# Side-chain changes in a nanobody designed against a bacterial ArsR family transcriptional regulator

Target, a bacterial ArsR family transcriptional regulator: MYTGTTSKPVNTEKMQRAIFVLETLSDANSKQVLETIKGHRSTTFFELMIYTGINSEELEVLLDKLCDTGAIIQEEVGWHSRFSVDEKRLSALAACAKALARGARF

Starting nanobody, numbered sequentially along the chain: QVQLQESGGGLVQAGGSLRLSCAASGSVRRINSAGWYRQAPGKEREFVAGIVSDGVTNYADSVKGRFTISRDNAKNTVYLQMNSLKPEDTAVYYCAVEALGEDAPTDDPDNYPQYWGQGTQVTVSS

All structures and effects on binding described here are computed predictions, not measurements.

## Ser33→Asn/Gly50→Asn/Asp108→Asn/Pro113→Thr

Together, these changes are predicted to destabilize the complex severely. In the starting design, the first template, Ser33 in CDR1 lies against target Phe46 and Pro113 in CDR3 against target Trp79. Gly50 and Asp108 only graze target Ile50 and Val77, respectively. The variant has no reliable binding orientation, and no single change can be blamed.

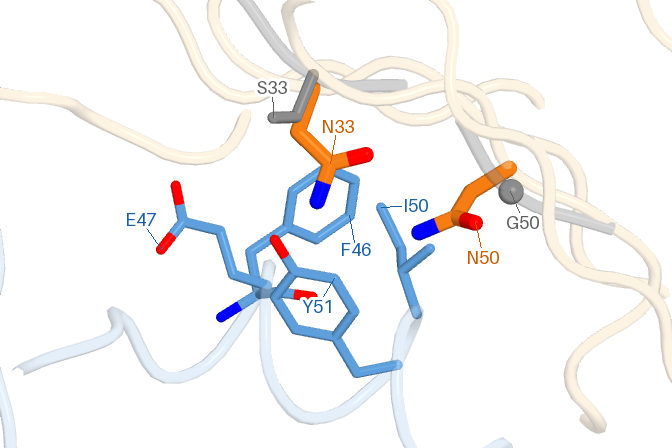
Ser33→Asn/Gly50→Asn, overlaid on the template's pose near target Phe46, Glu47, Ile50 and Tyr51, with old side chains gray, new ones orange and target residues blue. Here and below, any dashes link polar atoms that lie close in one sampled model; the text goes by what most predictions agree on, which may be fewer bonds.

## Ala99→Pro

With Ala99→Pro in CDR3, the nanobody is predicted to bind much more tightly. Alanine has no stable contact, whereas the proline backbone hydrogen-bonds to target His80. Binder Asn32, Asn58 and Glu98 gain packing on target His80, Ile50 and Thr44, respectively, although binder Asp110 loses its salt bridge to target Arg82. Proline restricts the backbone and may hold the loop in a favorable shape. This variant becomes the template.

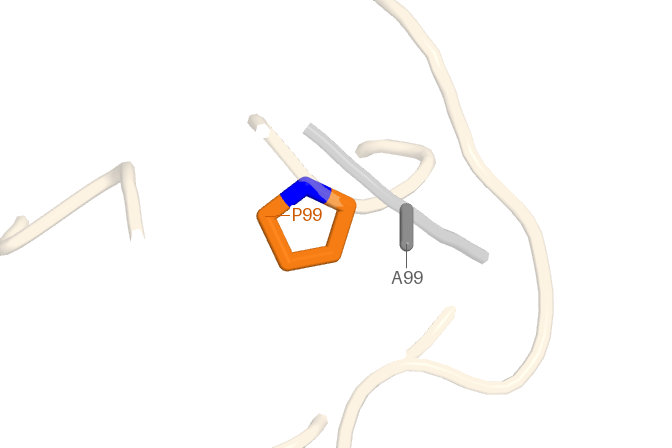
Ala99→Pro, with no target residue close enough to be drawn.

## Ala104→Lys

Ala104→Lys in CDR3 is predicted to stabilize the complex. Both residues rest on Trp79, in a target loop, but lysine offers the indole ring a longer aliphatic chain and a positive charge, either of which may help. Binder Asp54 also gains a hydrogen bond to target Tyr51. Lys104 joins Pro99 in the template.

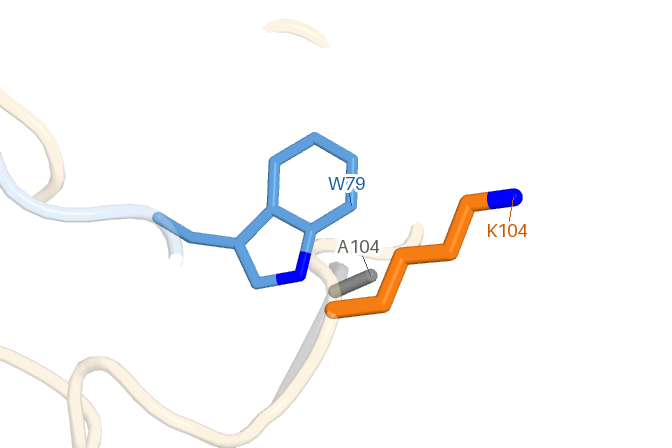
Ala104→Lys beside target Trp79.

## Lys104→Arg

Lys104→Arg is predicted to be harmful. Arginine keeps the charge and the contact with target Trp79, but the backbone hydrogen bond from binder Gly101 to that residue disappears, as does packing by binder Asn32 and Asn58. The broader guanidinium group may unsettle the loop. Lysine stays.

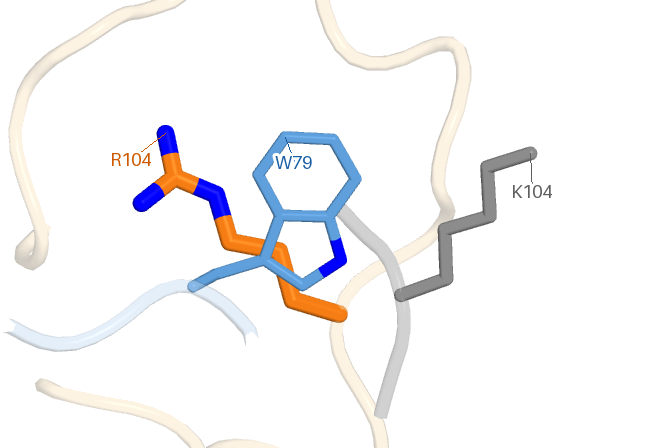
Lys104→Arg beside target Trp79.

## Gly101→Leu

The Gly101→Leu variant is predicted to bind more weakly. In CDR3, the glycine backbone hydrogen-bonds to target Trp79 and His80. Leucine replaces these bonds with packing on His80, and binder Pro99 loses its own bond there. In this template the added packing apparently does not offset the loss, and glycine is retained.

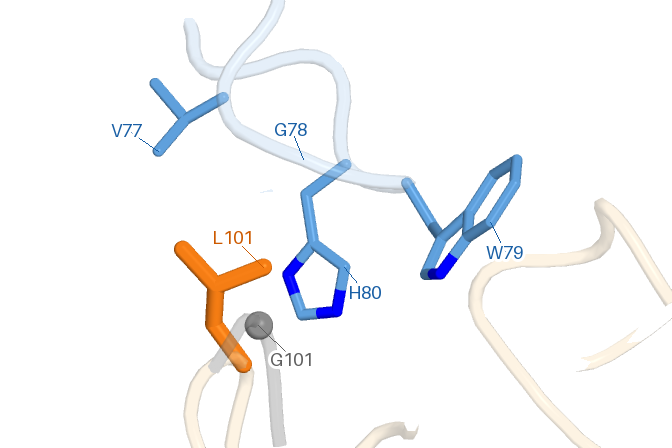
Gly101→Leu near target Val77, Gly78, Trp79 and His80.

## Gly50→Arg

Gly50→Arg in CDR2 is predicted to be very harmful. Glycine sits just at the edge of contact with Ile50 on a target helix, and with arginine no dependable pose emerges. There is probably no room for a long, charged side chain against this hydrophobic residue. The template is unchanged.

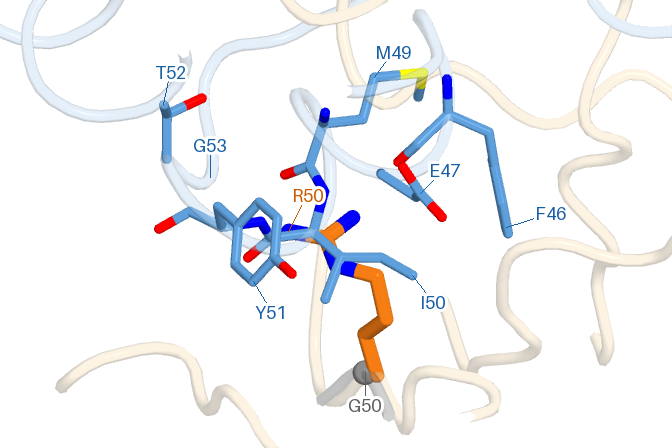
Gly50→Arg, overlaid on the template's pose near target Phe46, Glu47 and Met49 through Gly53.

## Ser33→Leu

Ser33→Leu is predicted to destabilize the complex greatly. Leucine keeps serine's contact with target Phe46 and reaches target Glu47, but the nanobody shifts. Binder Asn32 loses its hydrogen bond to Glu47, and framework Glu44 comes near the like-charged target Glu57. The site appears to suit a small residue, and serine remains.

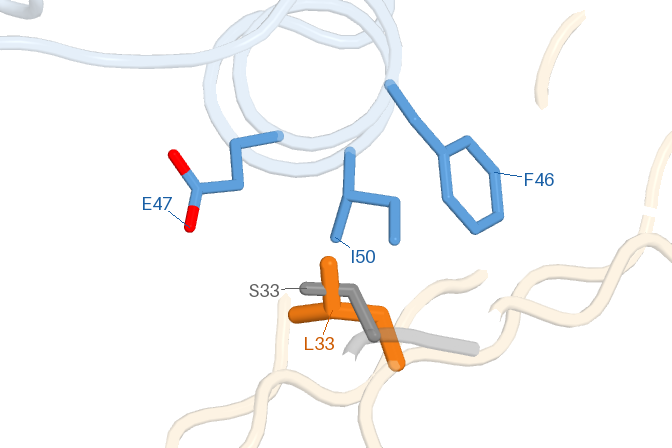
Ser33→Leu near target Phe46, Glu47 and Ile50.

## Asn58→Ser

With Asn58→Ser in CDR2, binding is predicted to be weaker. Asparagine hydrogen-bonds to the backbone of target Ile50 and Tyr51. Serine keeps the bond and packing at Ile50 but loses the bond to Tyr51, probably because its short hydroxyl side chain cannot span both. It is not adopted.

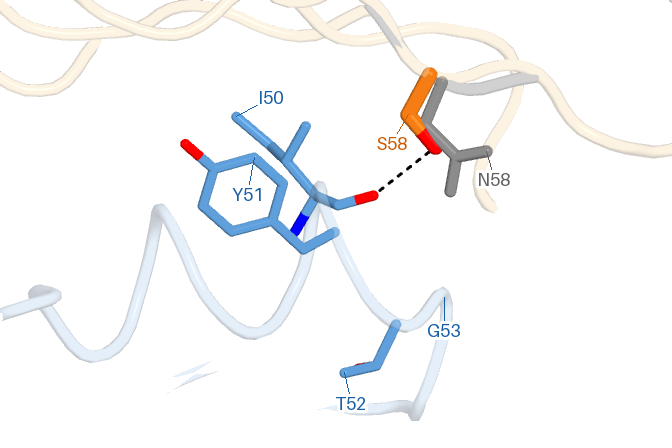
Asn58→Ser near target Ile50, Tyr51, Thr52 and Gly53.

## Asn58→Met

Asn58→Met is also predicted to be harmful. Methionine packs against target Met49, Ile50 and Gly53 but cannot donate asparagine's hydrogen bonds. The pose moves, separating framework Tyr37 from target Met49 and framework Phe47 from target Gly53. Bonding to the target backbone seems to matter more here than hydrophobic contact, and asparagine stays.

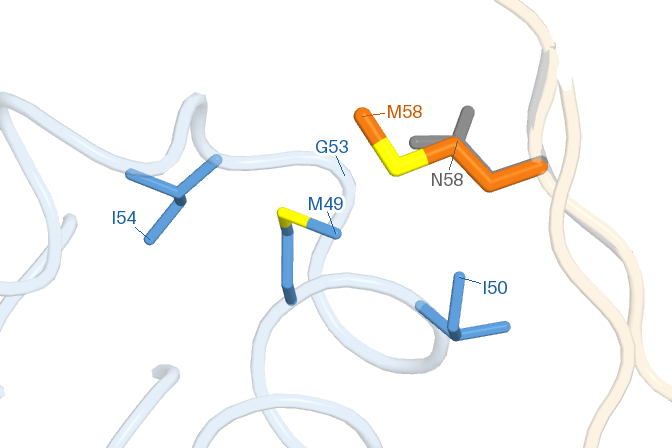
Asn58→Met near target Met49, Ile50, Gly53 and Ile54, with the template overlaid on the new pose.

## Asn32→Ser/Asn58→Met/Pro105→Ile/Tyr112→Leu

This combination is predicted to bind more weakly than the template. Ser32 preserves the hydrogen bond to target Glu47 but not the packing on target His80. Met58 again trades hydrogen bonds for packing, and the pose shifts. Ile105 gives up proline's contact with target Trp79, while neither residue at binder position 112 engages the target consistently. Met58, unfavorable alone, plausibly contributes. None of the changes is kept.

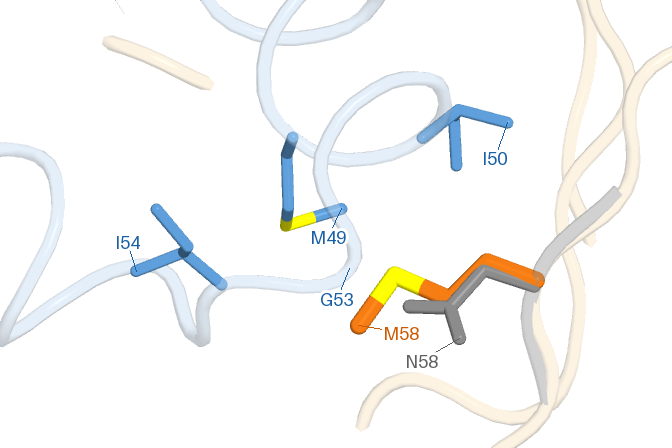
Asn58→Met near target Met49, Ile50, Gly53 and Ile54, with the template overlaid on the combined variant's pose.

## Glu98→Leu

Glu98→Leu in CDR3 is predicted to destabilize the complex sharply. Glutamate lies near the like-charged target Glu47, but it hydrogen-bonds to target Thr44 and packs on Thr44, Phe46 and His80. Leucine removes the repulsion and keeps the aromatic contacts, yet loses Thr44, and binder Asn32 and Val52 leave Glu47. The polar anchor appears to outweigh its electrostatic cost, so Glu98 remains.

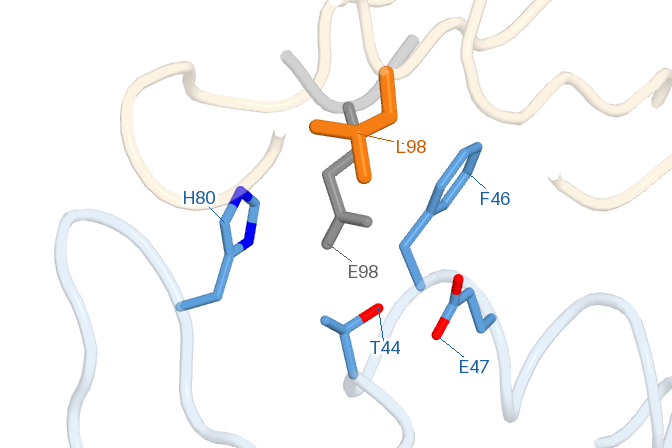
Glu98→Leu near target Thr44, Phe46, Glu47 and His80.

## Pro105→Ala

Pro105→Ala in CDR3 is predicted to weaken binding. The proline ring lies against target Trp79, whereas alanine has no lasting contact, probably because it is too small. The hydrogen bond from binder Asp54 to target Tyr51 is also lost. The template keeps proline.

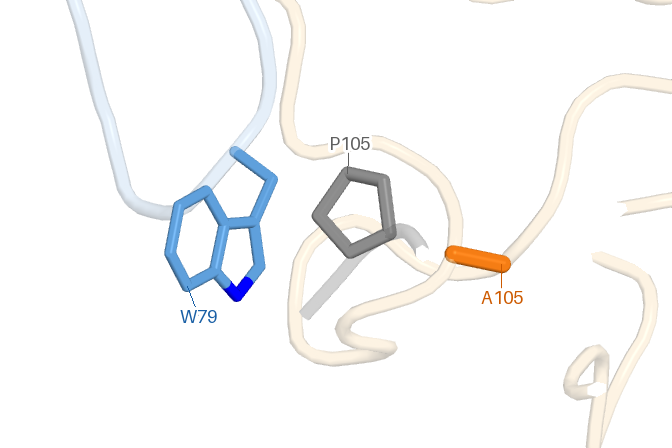
Pro105→Ala beside target Trp79.

## Lys104→Val

For Lys104→Val, the predicted effect is harmful. Valine still touches target Trp79, and binder Thr106 joins it, but Pro105 and the Gly101 backbone lose their hold on that residue. Since alanine, lysine, arginine and valine all contact the tryptophan, that contact alone cannot explain the preference for lysine, which is retained.

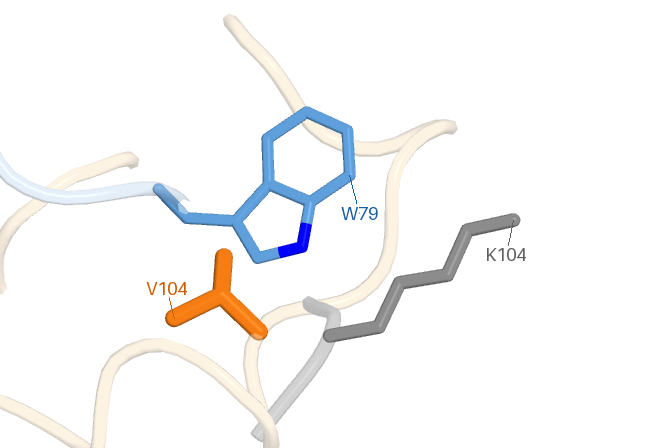
Lys104→Val beside target Trp79.

## Ser33→Asn/Glu102→Tyr/Lys104→Ile/Pro113→Ile

With these changes, the nanobody is predicted to bind much more weakly. Asn33 gains a hydrogen bond to target Glu47 as binder Asn32 loses its own. Tyr102 packs on target Gly78 and Trp79, but Ile104 scarcely reaches Trp79 and the Gly101 backbone bond to it breaks. Binder position 113 lacks a stable contact before and after. The individual effects cannot be separated, and the template stands.

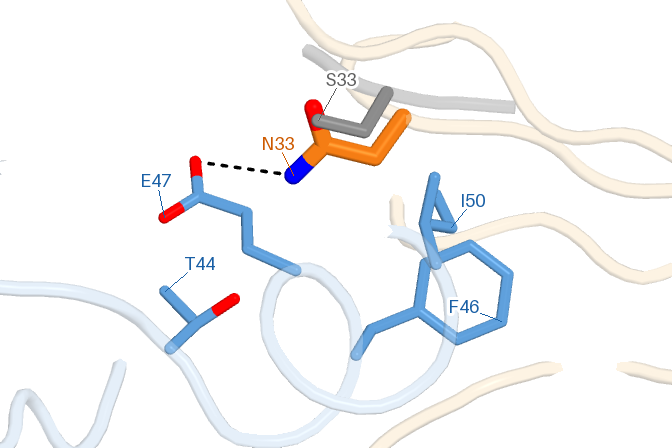
Ser33→Asn near target Thr44, Phe46, Glu47 and Ile50.

## Val52→Asp/Gly101→Leu/Pro105→Val/Gln114→Pro

This set of changes is predicted to stabilize the complex. In CDR2, Asp52 gives up valine's packing on target Glu47 and Ile50 and hydrogen-bonds to target Tyr51, while binder Asp54 loses its bond there. Leu101 exchanges glycine's backbone bonds for packing on target Thr44, Trp79 and His80. Val105 and Pro114 maintain contact with target Trp79 and Phe46, respectively, and binder Glu98, Pro99 and Asp103 newly engage Trp79.

Leu101 is unfavorable alone, so either its neighbors let it fit better or the other changes outweigh it. No one change can be credited, and all four enter the template.

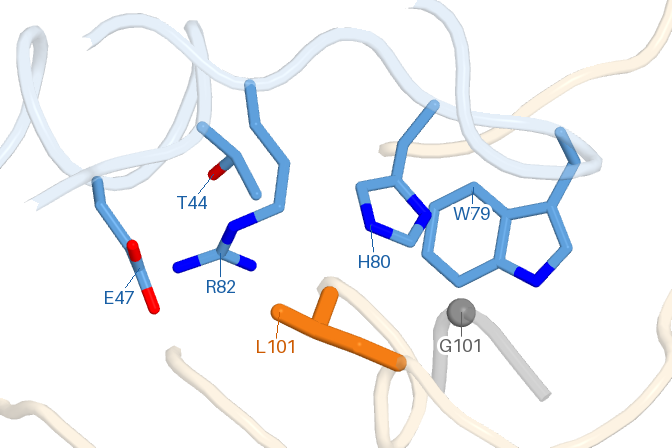
Gly101→Leu near target Thr44, Glu47, Trp79, His80 and Arg82.

## Asp52→Leu

Asp52→Leu is predicted to be harmful. Leucine contacts target Glu47, Ile50 and Tyr51, as valine does in earlier templates, but forfeits the hydrogen bond to Tyr51. This suggests that a polar partner for the tyrosine is worth more than broader packing. Aspartate stays.

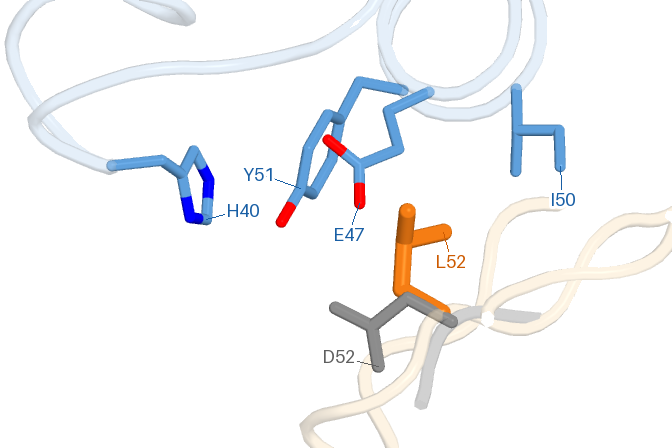
Asp52→Leu near target His40, Glu47, Ile50 and Tyr51.

## Gly50→Phe/Asp52→Asn/Tyr112→Phe/Pro114→Tyr

These changes are predicted to destabilize the complex severely. In the template, binder Asp52, Tyr112 and Pro114 meet target Tyr51, Trp79 and Phe46, respectively, but the variant cannot be placed reliably. Crowding of target Ile50 by Phe50 would fit the Gly50→Arg result, though it is not isolated here. The variant is set aside.

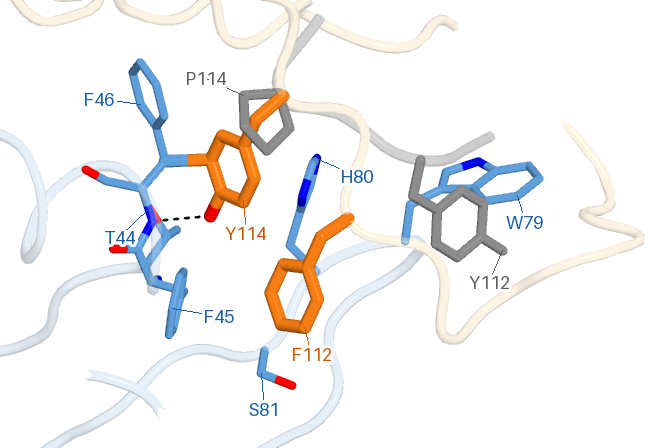
Pro114→Tyr and Tyr112→Phe near target Thr44, Phe45, Phe46, Trp79, His80 and Ser81.

## Gly35→Ile/Gly50→Leu/Ala96→Tyr/Tyr112→Pro

This variant is predicted to bind far more weakly. Binder Gly35, Gly50 and Ala96 are small residues facing target Phe46 and Ile50, and Pro112 removes an aromatic partner of target Trp79. No credible pose results. The added bulk may block approach to the helix, although the cause is unresolved, and the template is kept.

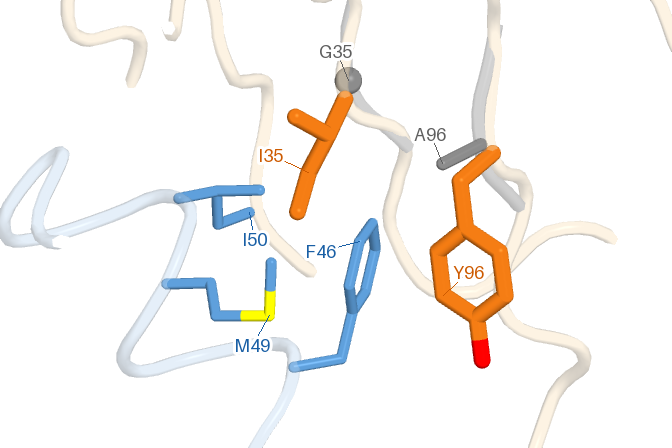
Gly35→Ile and Ala96→Tyr, overlaid on the template's pose near target Phe46, Met49 and Ile50.

## Final design and target preferences

The best design carries Val52→Asp/Ala99→Pro/Gly101→Leu/Ala104→Lys/Pro105→Val/Gln114→Pro. It is predicted to bind much more tightly than the starting nanobody, with a confidently modelled interface.

Final sequence: QVQLQESGGGLVQAGGSLRLSCAASGSVRRINSAGWYRQAPGKEREFVAGIDSDGVTNYADSVKGRFTISRDNAKNTVYLQMNSLKPEDTAVYYCAVEPLLEDKVTDDPDNYPPYWGQGTQVTVSS

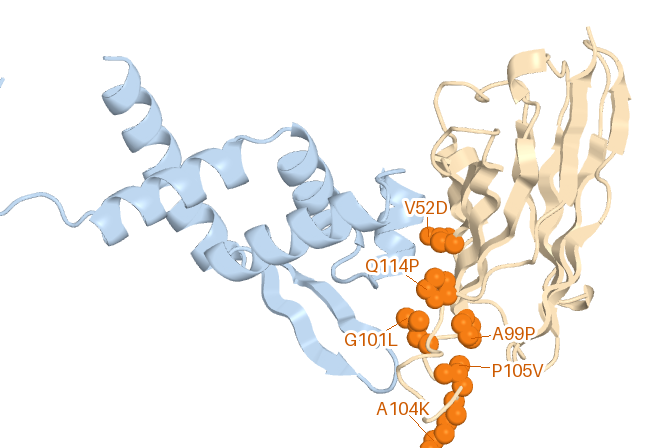
The final complex, with the target pale blue, the binder pale orange and side chains that differ from the start as orange spheres.

The predictions favor a close fit to the target helix spanning Phe46 to Tyr51. Binder Ser33, Ala96 and Pro114 meet Phe46, while framework Tyr37 and Phe47 cover target Met49 and Ile50. Binder positions 33 and 50 are best kept small, since every variant enlarging either is predicted to be very harmful.

Around this patch, the predictions favor hydrogen-bonding side chains: binder Asn32 to target Glu47, Asp52 to target Tyr51, Asn58 to the backbone of target Ile50 and Tyr51, and Glu98 to target Thr44. Hydrophobic replacements at 52, 58 and 98 are to be avoided, even when they add packing or relieve a repulsion.

At target Trp79, the predictions favor a CDR3 that surrounds the ring with Pro99, Leu101, Val105, Tyr112 and Pro113. Proline at 99 and lysine at 104 each have individual support, although Lys104 has no steady contact in the final model. Leu101 is supported only with its accompanying changes and is best not introduced alone.